Client: The target is a Barwin-like endoglucanase from Mycena: MKLVSNILFASFLALTAAAPGTLNTSGASLMLRNQTAGDASSGDVTADAAAAHQGRVTFYTPNGGVGACGHAIKTSAHAVALASAQYDGGAHCGKKVKVQYNGKSVIANVVDLCPGCPSEGLDLTRGAFKKLAKPAVGVIEANWHFV

The starting minibinder is: MKVKDVKSIEVYKFPNPKNPNLLHAYIQFLKASIVSDLEKLIFKLAKKFKKTYGVVIMLKQGLGSLLVTSSKPISKEELKKIAEEFVKELEKAQ

A model of the two together, with the target as the first chain:
């Protein structure tokens, strides 16, 4: 089950941090100040931290075509098409995602719908994808979240 | 690539204030590798189609599809015919 390793381990971290009277952790967590529980966010802060996605990431070549969000997309841009479930009728158009793979990351603008993507999958522009892996790799499994 | 290698051609509408008639025609191939294998030929034909019809061809290499898009108003029927013509020209040019 592909969600087992990504969400559940993030949830274990959140559960450990949420166990009252236990701050995560060893000395590294003090320096990080990235505490999911107790952030002052008005929403469900644990859900935001646990809203990390993991999915199949591919690339495409938009060639200046107009994406579903209504703007022309350059292949060299750092941009992304979302699966239907996350596209949410365009609600996230103009937002950004951070995609992380093998110690590399890219921030990409949400510009498009990917009807062929599985849920939590991404179709990155070639320009964004090559920050994570060579295009010849074709498909990677990567972690990502809205930022 | 033959016309029979095309699984479907579907047209989707994505209205927004700047592009109220935004349409994408999706050409889905049976084998995902077709788009990557024919990438250079597809780019060459895409330039011709941009000049002839004012459309842009997006290549979805990982998903094995092509998208035909237009920045100007176009009917679903007209965009689908352009997508069908692209498939025919792609077959012919091999």
């Amino acid at each position: 089950m592909k969600l087992v390793s990504n969400i559940l381990f993030a949830s274990f971290l959140a559960l450990t941090a949420a166990a009252p009277g236990t701050l995560n952790t060893s000395g590294a967590s003090l320096m990080l100040r990235n505490q999911t529980a107790g952030d002052a966010s008005s929403g469900d802060v644990t859900a935001d931290a646990a809203a990390a996605h993991q999915g199949r990431v591919t690339f495409y070549t938009p060639n200046g075509g107009v994406g579903a969000c209504g703007h022309a997309i350059k292949t060299s841009a750092h941009a992304v098409a979302l699966a239907s479930a996350q596209y949410d009728g365009g609600a996230h158009c103009g937002k950004k995602v951070k995609v992380q793979y093998n110690g590399k990351s890219v921030i990409a603008n949400v510009v498009d719908l990917c009807p062929g993507c599985p849920s939590e999958g991404l179709d990155l522009t070639r320009g964004a994808f090559k920050k994570l892996a060579k295009p010849a790799v074709g498909v990677i499994e990567a972690n990502w979240h809205f930022v | 690539m033959k016309v029979k290698d095309v699984k479907s051609i579907e047209v989707y509408k994505f209205p927004n204030p700047k592009n109220p008639n935004l349409l994408h025609a999706y050409i889905q191939f049976l084998k995902a590798s077709i788009v990557s294998d024919l990438e250079k030929l597809i780019f060459k034909l895409a330039k011709k189609f941009k000049k002839t019809y004012g459309v842009v061809i997006m290549l979805k290499q990982g998903l094995g599809s092509l998208l035909v898009t237009s920045s100007k108003p176009i009917s679903k029927e007209e965009l689908k015919k352009i997508a069908e013509e692209f498939v025919k020209e792609l077959e012919k040019a091999q």

Consultant: All structures and binding effects here are computed, and none has been measured experimentally.

Client: What does F43Q do? The binder's F43, in its first helix, rests against target T61.

Consultant: It is predicted to improve binding, so this mutant becomes the current lead. Q43 hydrogen-bonds to target N63. An amide probably suits this polar patch better than an aromatic ring does.

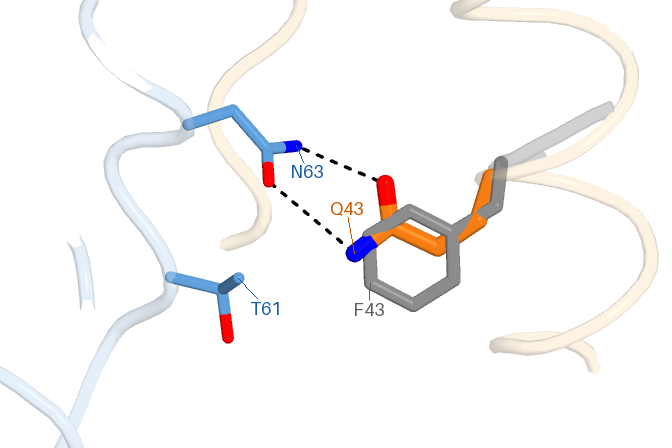
F43Q beside target T61 and N63, with the old side chain gray, the new one orange and target residues blue. These views use one predicted model apiece and draw its polar contacts as dashes; the description keeps to bonds found in a majority of the models.

Client: And K60H? In the binder's third strand, K60 touches target Y60 and forms a salt bridge with D123.

Consultant: This mutant scores below the current lead, so lysine stays. H60 still touches target Y60 but makes a hydrogen bond to D123. Trading a charge pair for a mostly neutral histidine may be the cost, although contacts also shift elsewhere.

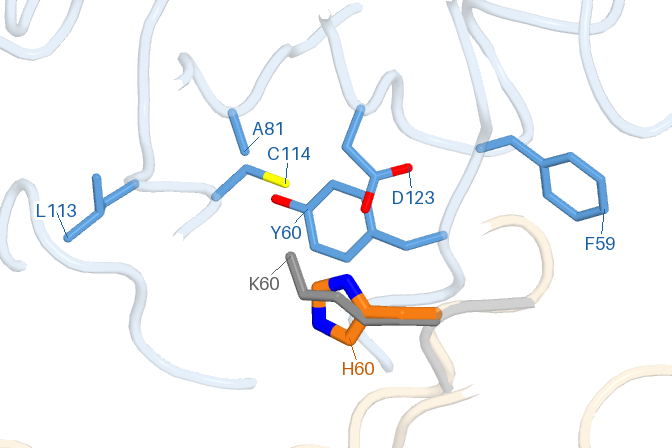
K60H with target Y60 and D123.

Client: What about Y26F, in the second strand, where the tyrosine lies against target P115?

Consultant: It is a far poorer predicted binder and is dropped. No reliable bound arrangement emerges. Only a hydroxyl is removed, and the contact with target P115 doesn't explain so large an effect.

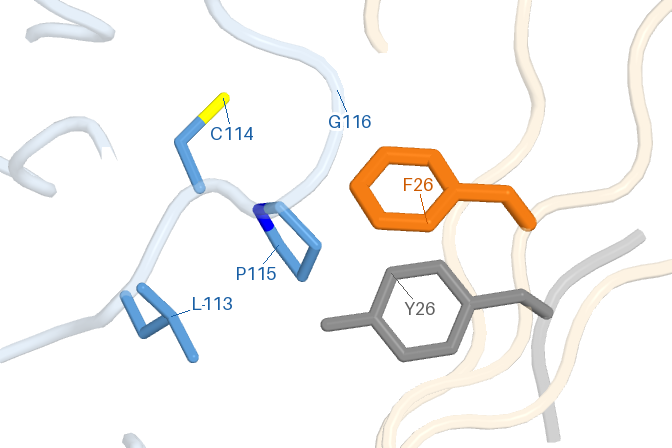
Y26F near target P115 and G116.

Client: The backbone of binder I57, in the third strand, hydrogen-bonds to target N63. How does I57D fare?

Consultant: It scores far below the current lead, so isoleucine stays. The mutant cannot be placed on the target with confidence. Aspartate is charged and a poor strand former, so it may unsettle the strand that presents this backbone bond.

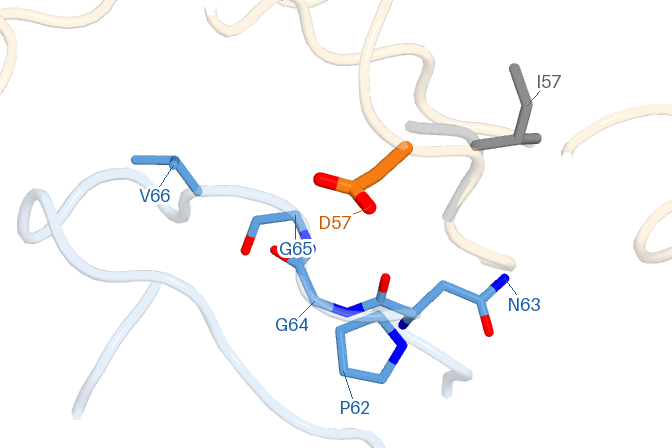
I57D laid onto the earlier design's pose, near target P62, N63 and G64.

Client: Suppose M58F and K60M come together? In that same strand, M58 touches target Y60, P62, G65 and V66, while K60 meets target Y60 and D123.

Consultant: The pair is predicted to impair binding and isn't kept. F58 loses target V66, M60 cannot form the salt bridge, and binder H24 loses its hydrogen bond to the V66 backbone. Any of these could matter, so neither substitution takes the blame alone.

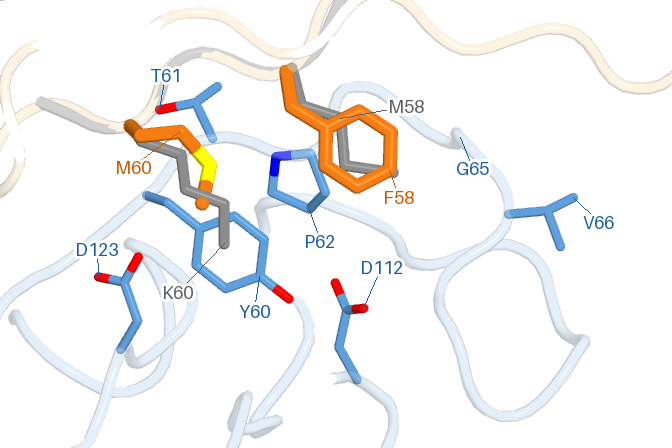
M58F and K60M with target Y60, P62, V66 and D123.

Client: How about N19Y with G62P? Both are in binder loops, where N19 has no lasting target contact and G62 only grazes target T58 and F59.

Consultant: This is a better predicted binder, and both substitutions join F43Q in the current lead. Y19 lies against target C69 and G70 and hydrogen-bonds to the C69 backbone. Binder P62 settles against target T58, F59 and G138, while binder L63 loses target G116. Added contact and a stiffer loop are plausible reasons, but the two contributions can't be separated.

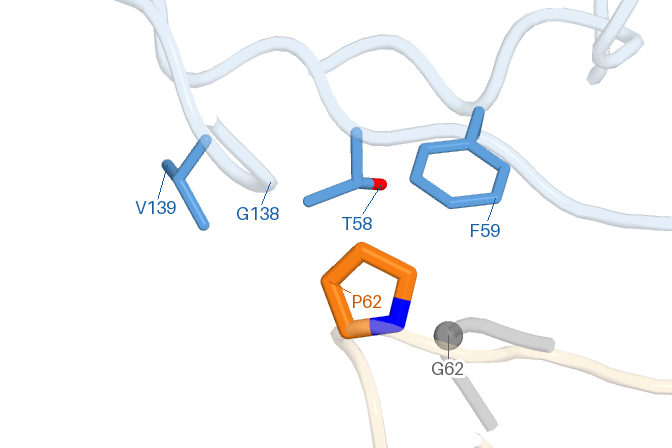
G62P with target T58, F59 and G138.

Client: Binder F14 reaches from a loop to target A68 and L113. What happens with F14V?

Consultant: It scores above the current lead and is carried forward. V14 keeps only the A68 contact, and binder Y12 loses target P115, but the backbone of binder P15 gains a hydrogen bond to target Y87. The smaller side chain may let the loop sit more favorably.

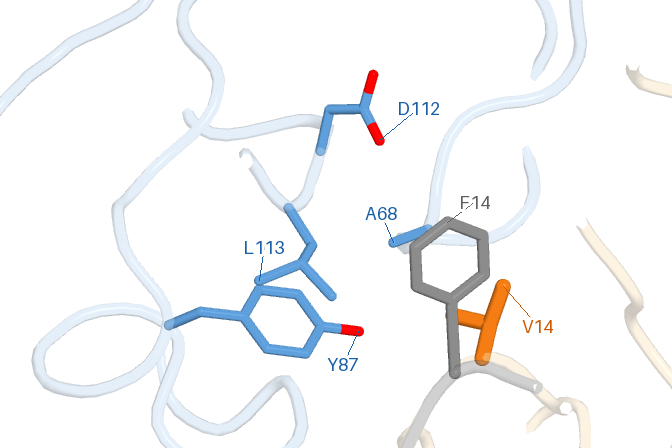
F14V with target A68, Y87 and L113.

Client: What does K60H do in this background, with the lysine still meeting target Y60 and D123?

Consultant: Predicted binding is about the same, and K60 stays. Histidine again touches target Y60 and hydrogen-bonds to D123. Its earlier penalty seems to depend on context, and the revised loops may make the salt bridge less important.

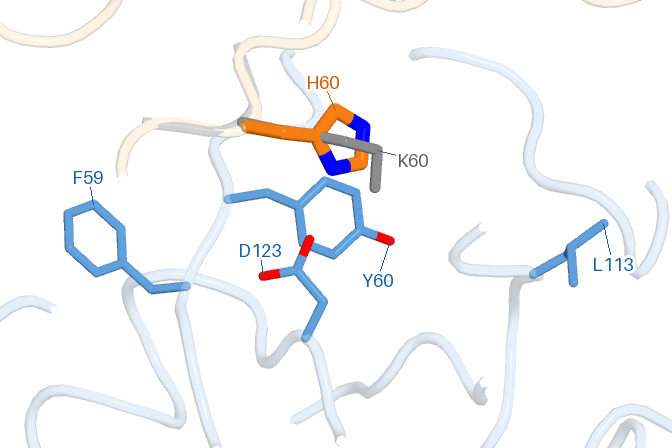
K60H with target F59, Y60 and D123.

Client: And K7E, at a first-strand position with no consistent target contact?

Consultant: It scores level with the current lead and isn't adopted. E7 finds no steady partner either, which probably explains why reversing the charge matters little.

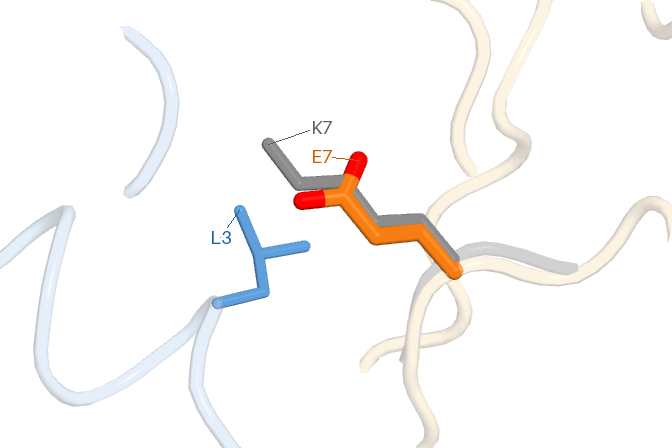
K7E with target L3.

Client: In the binder's first helix, E39 forms a salt bridge with target R126. What about E39D?

Consultant: The prediction hardly moves, and E39 remains. The shorter aspartate loses the bridge, suggesting that this charge pair contributes little.

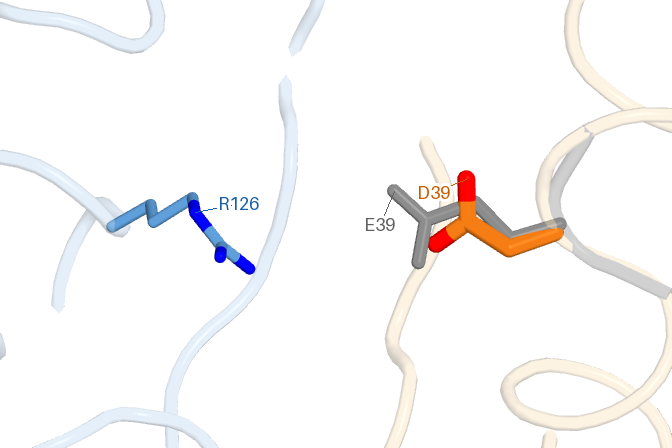
E39D with target R126.

Client: How does P15A fare? That loop proline touches target Y87 and L113, and its backbone bonds to Y87.

Consultant: It is a comparable predicted binder, so proline stays. A15 only brushes target Y87, G89 and G90, but the backbone of binder V14 takes over the bond to Y87, which may compensate.

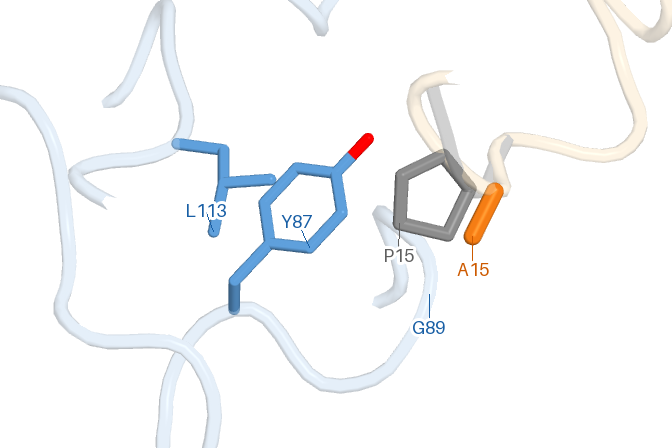
P15A with target Y87, G89 and L113.

Client: What about P17T with Q43N? Binder loop residue P17 skims target G89, and Q43 hydrogen-bonds to target N63.

Consultant: Together they leave predicted binding essentially unchanged, and neither is kept. T17 has no stable contact, and N43 scarcely reaches target N63. The earlier gain from F43Q may therefore owe more to replacing the ring with a polar group than to that particular bond.

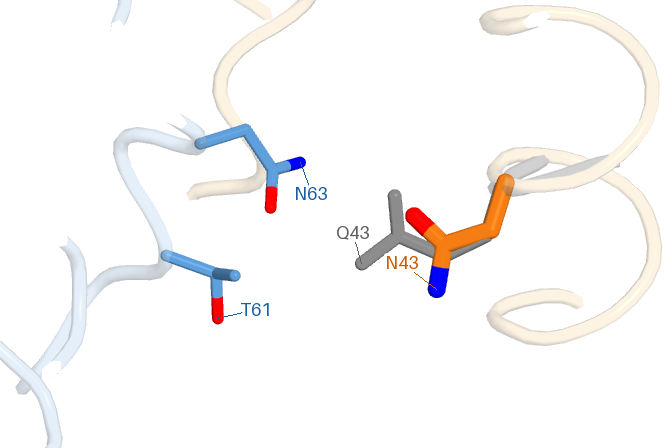
Q43N with target T61 and N63.

Client: And S8I? This first-strand serine has no regular partner on the target.

Consultant: The mutant scores about even with the current lead, which stands. I8 makes no lasting contact either, so its added hydrophobic surface probably goes unused. Binder L63 picks up target T58 without evident benefit.

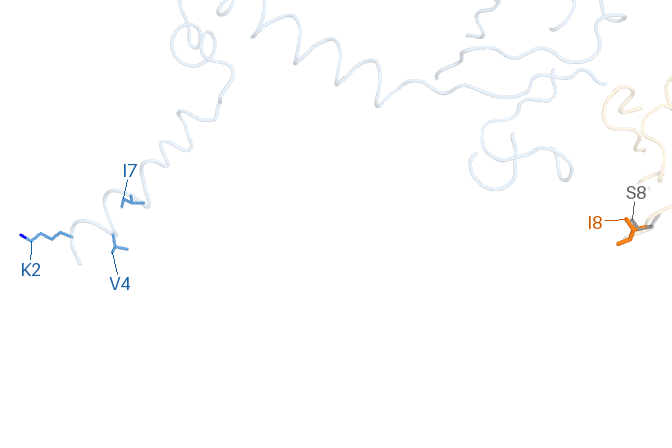
S8I with target K2, V4 and I7.

Client: What do V56T and Q61P do together? Third-strand V56 touches target N63 and G65, while loop residue Q61 touches target F59 and hydrogen-bonds to T61.

Consultant: They are predicted neither to improve nor to impair binding, and aren't adopted. T56, shaped much like valine, keeps both contacts. Binder P61 keeps target F59 but loses the hydrogen bond, which appears dispensable in this pairing.

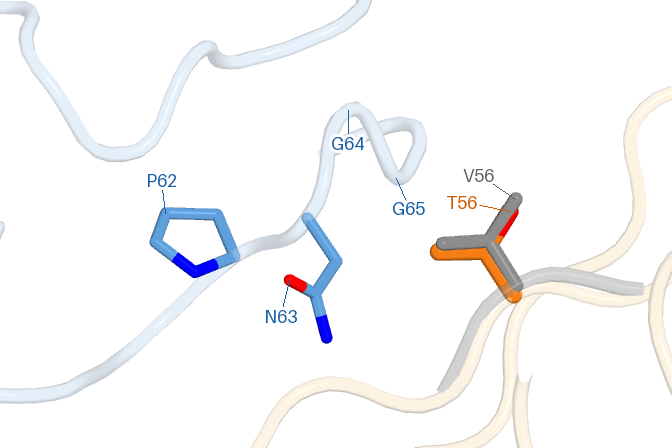
V56T with target N63 and G65.

Client: What about Y26K, replacing the tyrosine that rests on target P115?

Consultant: It scores about the same as the current lead, and Y26 stays. K26 makes only glancing contact with target P115 and G116. Tyrosine thus seems unnecessary in this background, and the contacts don't explain why phenylalanine fares so differently in the earlier one.

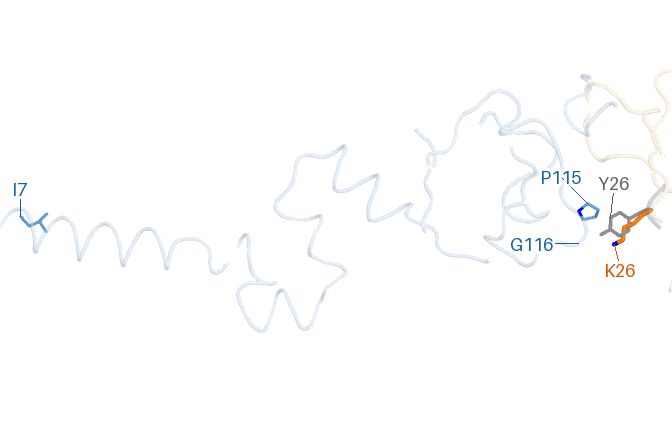
Y26K with target P115 and G116.

Client: Which design comes out best overall?

Consultant: The one carrying F14V, N19Y, F43Q and G62P. It is a far better predicted binder than the start, with a confidently modeled interface: MKVKDVKSIEVYKVPNPKYPNLLHAYIQFLKASIVSDLEKLIQKLAKKFKKTYGVVIMLKQPLGSLLVTSSKPISKEELKKIAEEFVKELEKAQ

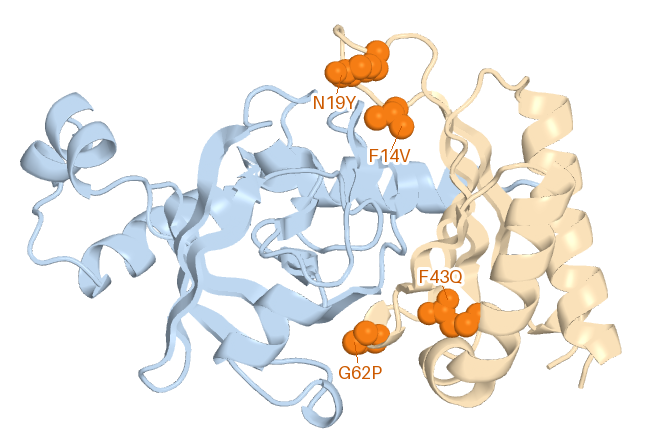
The final complex, with the target pale blue, the binder pale orange and side chains that differ from the start as orange spheres.

Client: So what does this target want from a binder?

Consultant: The predictions favor a strand whose I57 and L59 make backbone hydrogen bonds to target N63 and T61. Along it, binder M58 lays a flexible hydrophobic side chain over target Y60, P62 and G65, and binder K60 offers a positive charge to target D123. Nearby, binder H24 bonds to the backbone of target V66.

Around that core, they favor a polar amide at binder position 43, a small hydrophobic residue at 14, and tyrosine at 19 together with proline at 62. Binder positions 7, 8, 15 and 39 tolerate the substitutions tried. The predictions argue against aspartate at 57, phenylalanine at 26 and the M58F and K60M pair, while histidine at 60 is at best neutral.